Shaping a minibinder for a cyanobacterial thioesterase superfamily protein

Our target is a thioesterase superfamily protein from Cyanobacteriota: MSAIVYSEDREVQPQHCDVQNHLNNVVYVQWIQEIAIAAYRSKGYTREFDEKNQIIWFVRRHEVDYLAPAFVGDMIRLTTWVERGTLSTFFRQVEFMRVSDQKMMCRSLTEWCYFDANRNRPTKIPNEIKDVFLPDD

Our starting binder, the first template: LEEIVEEFPQNLADAYDDFLELQEIALDEYIVRNKGKHGHGHHRMSPEELIEAFEQAYEYMLRKVAEANEKFERKLEEALAKQ

Folding the sequences together gives this model.
């Protein structure tokens, strides 16, 4: 099975842009986090579910490449998936692609590390969670 | 103008690094307060308190990002007005 891919389309609005009418890098920062959370929650891992089951994630590393300017009216497809994992870490990609010409606007990689609150340490991601988000070997 | 444009992405990276540092501080506190056999409950940190601390760290980062953006836009407007 392929990895779970989550996508949303968002139109660049004037309030998202800087004074030069380019999509503001602030918005890229905000949207990267929002789409990652939406993808996770789309599989039932709500805030309430995670709290009840003592599921905790923390970010260990975050990289963003700002590749091309986007403008008011551009439709941007945000796409995210877990590209790979180690024992305790998911490597989540987020891509911003302009729909009209398929140009990559921005790309990020975030390392999400699993913390087991009961064991009071980072530990192996439960197989059930891995099976939801990671591609099959 | 070029300096202003180059400074802003670095300010965003710095804000995210601050988030990571605050997140690590909260996690280290959780680990310390929950070491060994349980003491009195008022000294332990709950998983919910840890998650709230992470959210507060993220909200702090967003405020720093907003401040950096406001500064960037003001500097850019001032530079353009001088033309």

Every structure and every shift in binding here is a computational prediction, not a measurement.

1. The predicted outcome of P9S/K35H is a large loss of binding. Binder P9, in helix 1, only grazes target N25, and serine makes no steady contact. Loop position 35 brushes target N120 with either side chain. Elsewhere, binder L12, N69 and L76 lose packing while Y16 and L20 gain some, so the damage may be indirect.

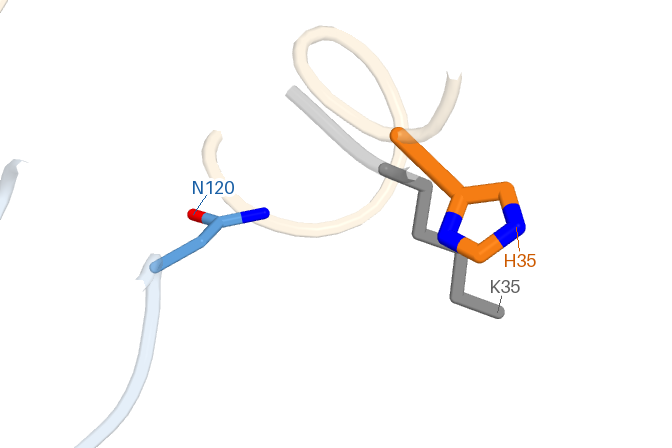
K35H beside target N120, with the old side chain gray, the new one orange and the target blue, as in all close-ups. Throughout, dashed lines are the polar contacts of just the one model drawn; the text counts only contacts that most of the models share.

2. According to the structural model, K35T/V65P sharply decreases binding. Binder V65 packs against target V26 in the template, but the mutant has no reliable docking arrangement. Proline inside helix 2 is the natural suspect, since it cannot donate a backbone hydrogen bond, though the loop change may contribute.

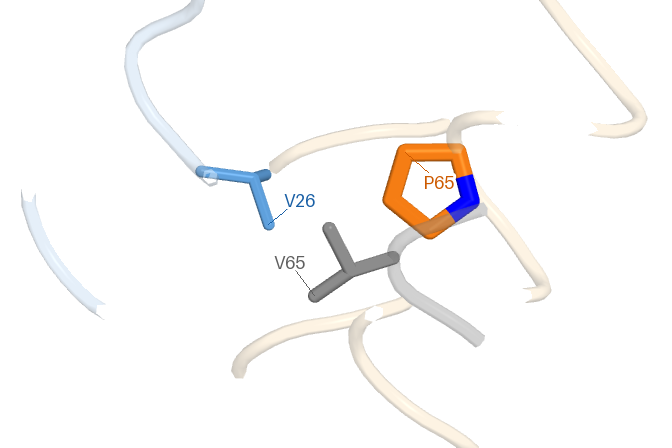
V65P with target V26.

3. If you make L12Q/P47Y, predicted binding goes up, and this becomes our template. Binder Q12 keeps leucine's contact with target N25 and adds packing and a hydrogen bond to target Y66. In helix 2, proline rests only on target A117. Tyrosine also lies against target E51, Q54, I55 and I56, and hydrogen-bonds to the backbone of D50, E51 and I55. A broad ring with a polar tip seems well suited here, though either change could be helping.

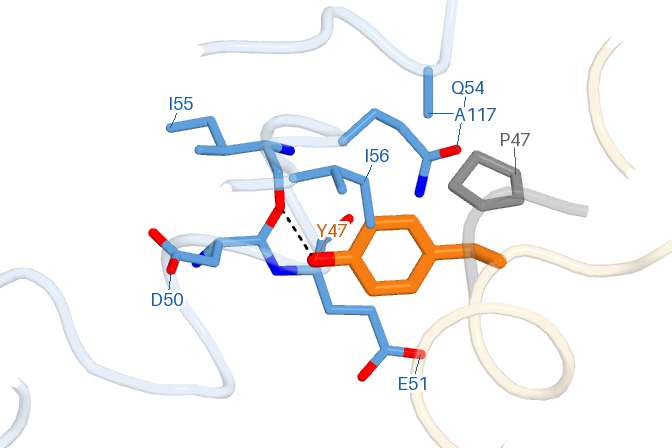
P47Y with target D50, E51, Q54, I55, I56 and A117.

4. For I31V/N69Q, the predicted outcome is essentially no change, so we keep the template. At binder position 31, valine preserves isoleucine's packing on target F115 and its backbone hydrogen bond to N120. Binder position 69 trades a faint contact with target N24 for a hydrogen bond to D18, with no net benefit for the pair.

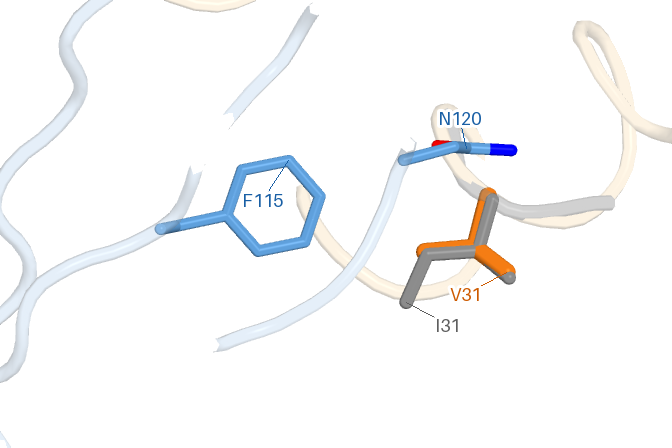
I31V with target F115 and N120.

5. The model has Q12L/Q23L weakening binding severely, and finds no convincing placement. Binder Q12 hydrogen-bonds to target Y66, while binder Q23 packs on target F58 and V59 and bonds to the V59 backbone. Leucine's side chain can make neither bond. Since the starting design docks with L12, suspicion falls on position 23.

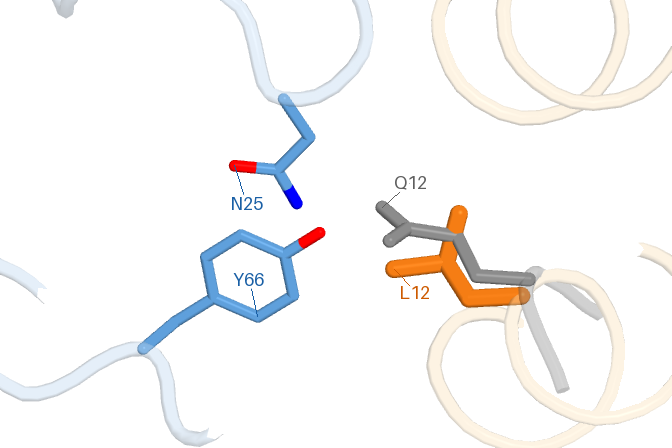
Q12L with target N25 and Y66, the mutant laid onto the template's pose.

6. Make E48K/E55D, and predicted binding stays about where it is. Binder E48 sits near the like-charged target E51, and lysine removes that pairing without finding a steady partner. Binder D55 keeps glutamate's salt bridge to target R47. Together these helix 2 changes offer no clear advantage, and we leave them behind.

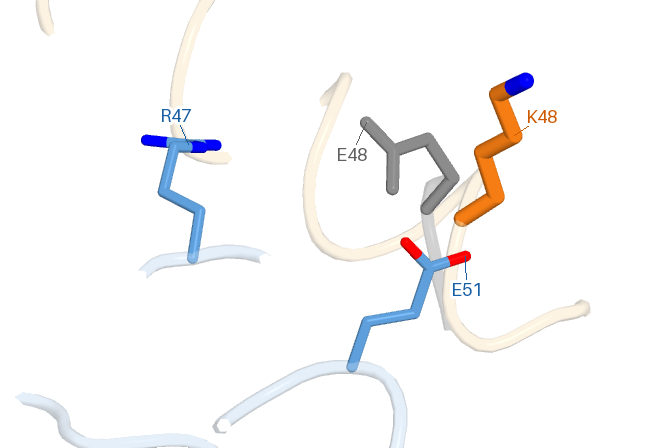
E48K with target R47 and E51.

7. The outcome of L20A/V65L is a predicted improvement, giving us a new template. In helix 1, alanine gives up leucine's contact with target V59 but stays against R60. In helix 2, the longer leucine packs on target V29 instead of V26, which binder L62 now covers. Binder Y16 and F19 also gain target V64 and H62, respectively, although binder Q12 and Y47 shed some contacts. Perhaps trimming one helix and enlarging the other seats the pair better.

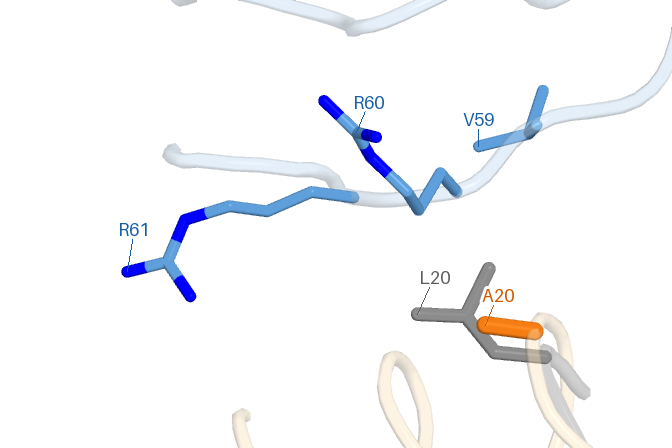
L20A with target V59, R60 and R61.

8. In the model, Y16R/Y47L greatly reduces binding and leaves no trustworthy complex. Binder Y16 normally covers target V29, H62 and V64, a largely nonpolar patch that probably suits a ring better than a charged chain. At binder position 47, leucine lacks the hydroxyl for bonding to the target backbone. We cannot divide the blame here.

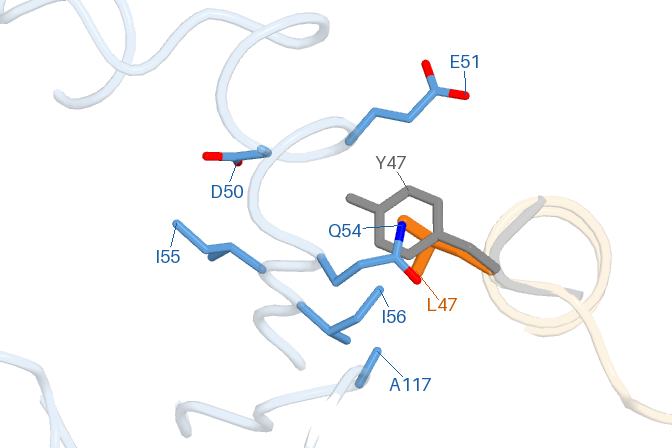
Y47L with target D50, E51, Q54, I55, I56 and A117, the mutant laid onto the template's pose.

9. If you make Q23L/E73V, expected binding drops steeply. Binder L23 still touches target V59, but loses both the backbone hydrogen bond and the packing on F58. Binder position 73 merely loosens its contact with target V19. This is another large loss involving Q23L, which suggests that the target's strand needs a polar partner here.

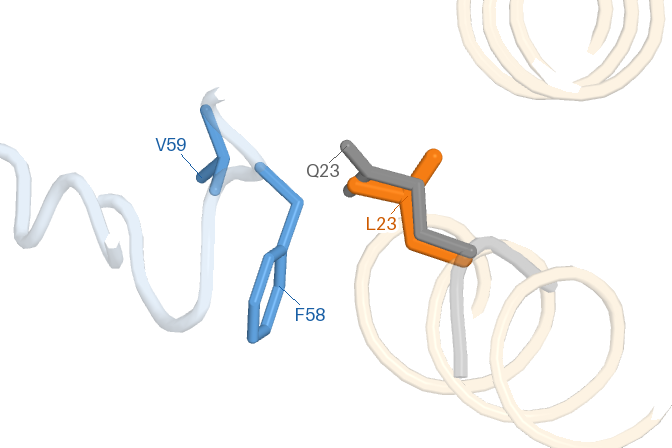
Q23L with target F58 and V59.

10. F19E/L65A comes out as a large predicted loss. Binder F19 packs on target V59 and H62, whereas glutamate hardly reaches Q33 and H62. Binder A65 contacts target V26 rather than V29, and binder L62 loses V26. Both changes remove hydrophobic bulk, which probably leaves this surface poorly covered.

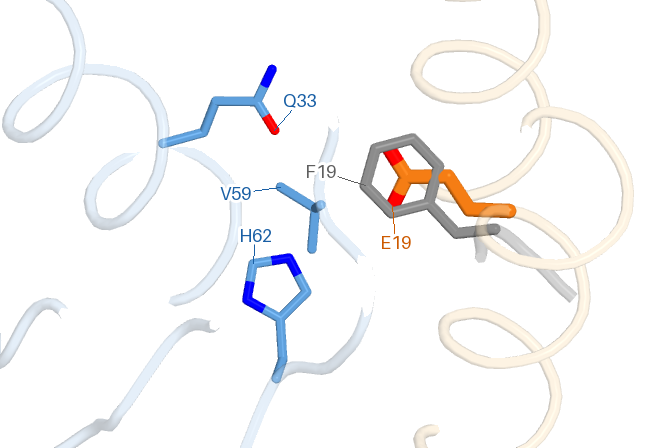
F19E with target Q33, V59 and H62.

11. According to the model, Y47I/N69H decreases binding. Binder I47 packs on target Q54 and A117, but gives up E51, I56 and the hydrogen bonds to the D50 and I55 backbone. Binder H69 exchanges asparagine's bonds to target N24 and N25 for packing and a bond to D18. The lost tyrosine is the likelier cause, though it is not tested alone.

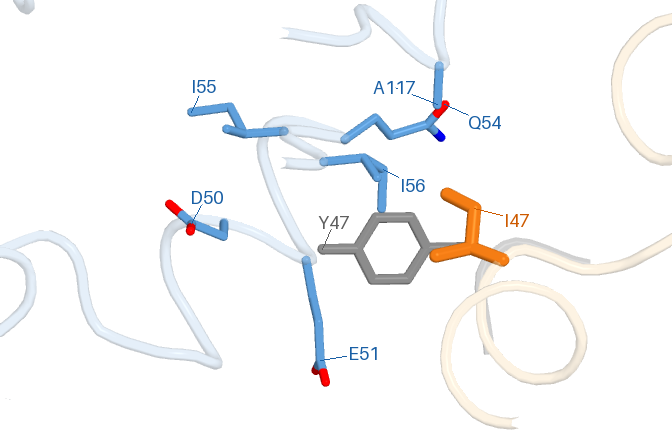
Y47I with target D50, E51, Q54, I55, I56 and A117.

12. Make P9K/N69Q, and predicted binding rises, so we adopt this mutant as the template. Binder position 9 has no steady target contact before or after. Binder Q69 loses asparagine's bonds to target N24 and N25 and only skims D18 and N25. The contacts do not explain the gain. Replacing proline may steady helix 1, but serine there accompanied a large loss, so removing proline is no guarantee.

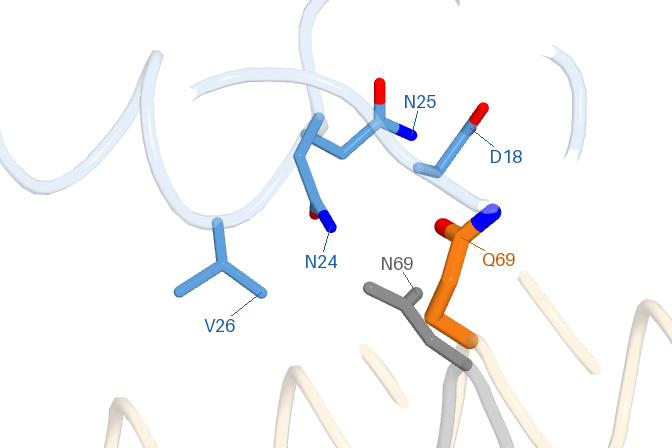
N69Q with target D18, N24, N25 and V26.

13. The computed outcome of Q12K/I31L is a loss. Binder Q12 only brushes target N25 and Y66 in this template, and lysine packs on Y66. Binder L31 still packs on target F115 and N120, but its backbone hydrogen bond to N120 disappears. Valine kept that bond, so a beta-branched side chain may position the backbone better, although K12 could share the blame.

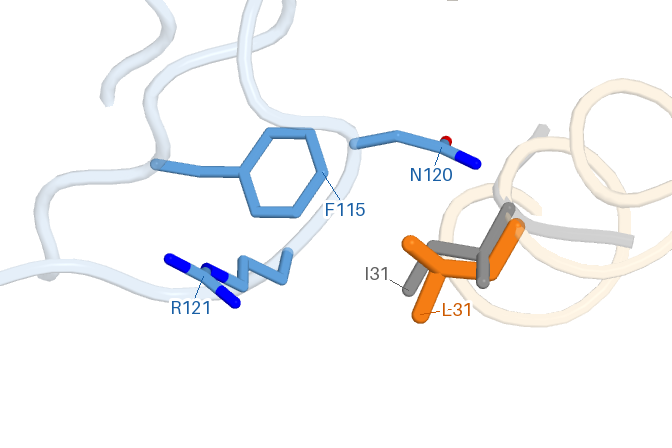
I31L with target F115, N120 and R121.

14. The model predicts that F54W/Q69K weakens binding drastically, with no dependable pose. Binder F54 packs on target I56 and F58, where tryptophan may simply be too large. Binder Q69 has only glancing contact with target D18 and N25, which makes lysine the less obvious culprit without clearing it.

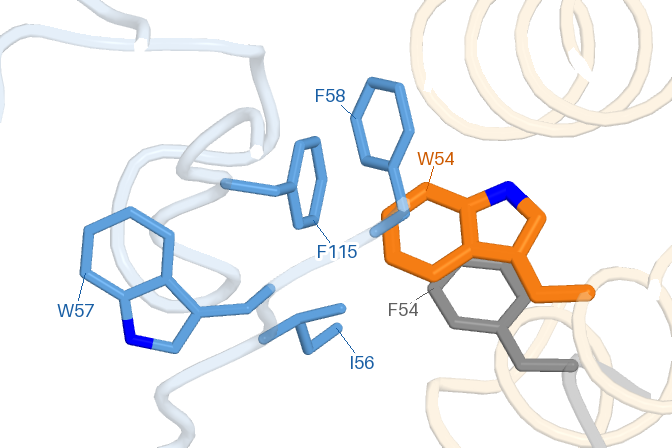
F54W with target I56, W57, F58 and F115.

15. If you make Y16K/Y58D, predicted binding plunges and the binder docks differently. Binder Y16 loses target V29, H62 and V64, and binder Y58 loses target Q33. Neither charged replacement finds a steady contact, suggesting that one or both rings help fix the orientation.

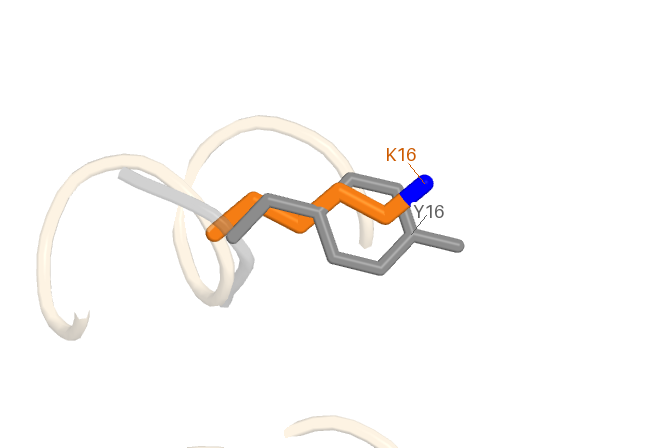
Y16K with the old binder laid onto the new pose, and no target residue close enough to draw.

16. For Y47I/E73S, the predicted result is a loss. Binder I47 again keeps to target Q54 and A117, without tyrosine's hydrogen bonds, and binder Y30 loses its hold on A117. Binder S73 removes a like-charge pairing with target D18 and just grazes V19 and Q20. Any relief there is evidently not enough.

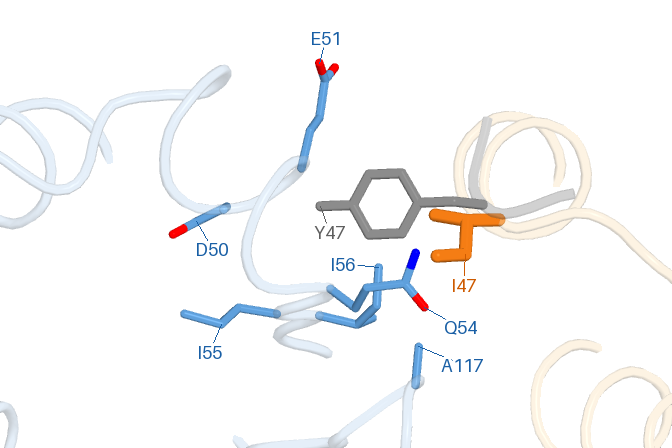
Y47I with target D50, E51, Q54, I55, I56 and A117.

17. According to the model, Y47L/L65V reduces binding. Binder L47 retains only target I56, and binder Y30 again lets go of A117. Binder V65 packs on target N25 and V26 instead of V29. Every mutant that swaps Y47 for an aliphatic residue falls behind, though always alongside another change.

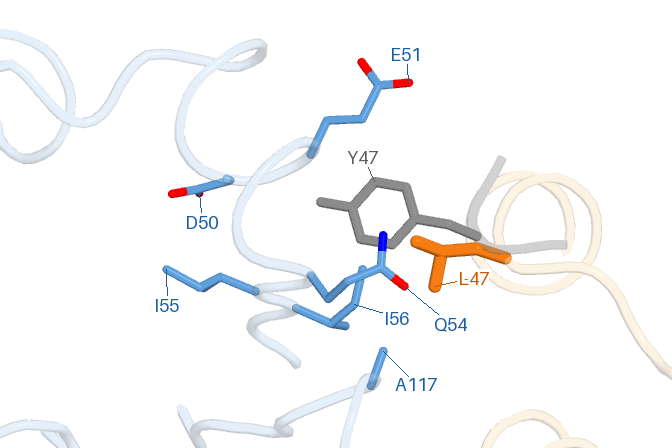
Y47L with target D50, E51, Q54, I55, I56 and A117.

18. Make L27V/E73Y, and predicted binding roughly stays put, so the template stands. Binder V27 preserves leucine's packing on target F58 and F115. Binder Y73 replaces the like-charge pairing with a hydrogen bond to target D18, and packs on D18, V19 and Q20. Extra contact at this end of helix 2 need not mean a better design.

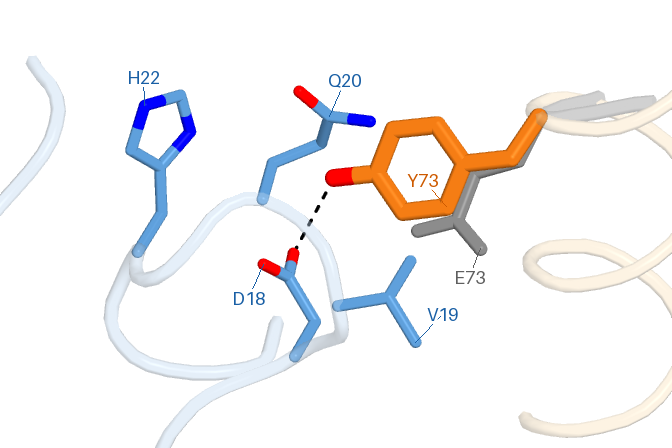
E73Y with target D18, V19, Q20 and H22.

Our best design is therefore mutant 12, carrying P9K/L12Q/L20A/P47Y/V65L/N69Q. It has a confidently modelled interface and far better predicted binding than the start: LEEIVEEFKQNQADAYDDFAELQEIALDEYIVRNKGKHGHGHHRMSYEELIEAFEQAYEYMLRKLAEAQEKFERKLEEALAKQ

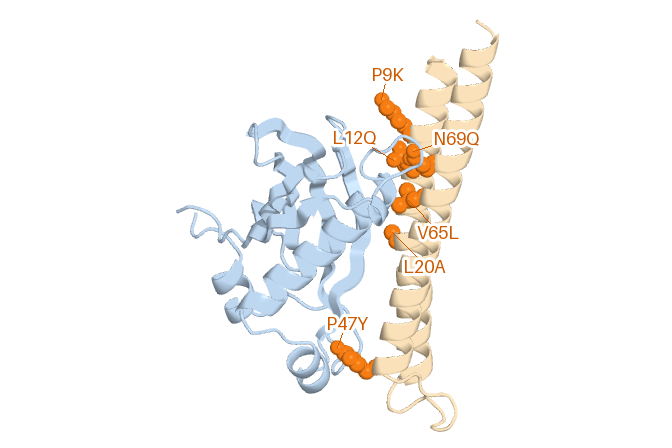
The final complex, with the target pale blue, the binder pale orange and side chains that differ from the start as orange spheres.

So what does this target want? With changes always paired, our assignments are inferences, but the predictions favor hydrophobic coverage with well-placed hydrogen bonds to the target's backbone. On binder helix 1, that means aromatic Y16 and F19 over target V29, V59, H62 and V64, and polar Q23 at the V59 backbone. Binder L27, Y30 and I31 cover target F115, with valine apparently tolerated at 27 and 31.

On binder helix 2, the predictions favor Y47 reaching the backbone of target D50 and I55, F54 against target I56 and F58, and Y58 against target Q33. They also favor binder L65 on target V29, paired with a small A20 on helix 1. Easing like-charge pairings at binder positions 48 and 73 brings no clear reward. They argue against charges at binder positions 16, 19 and 58, leucine at 23, aliphatic residues at 47, tryptophan at 54 and proline at 65.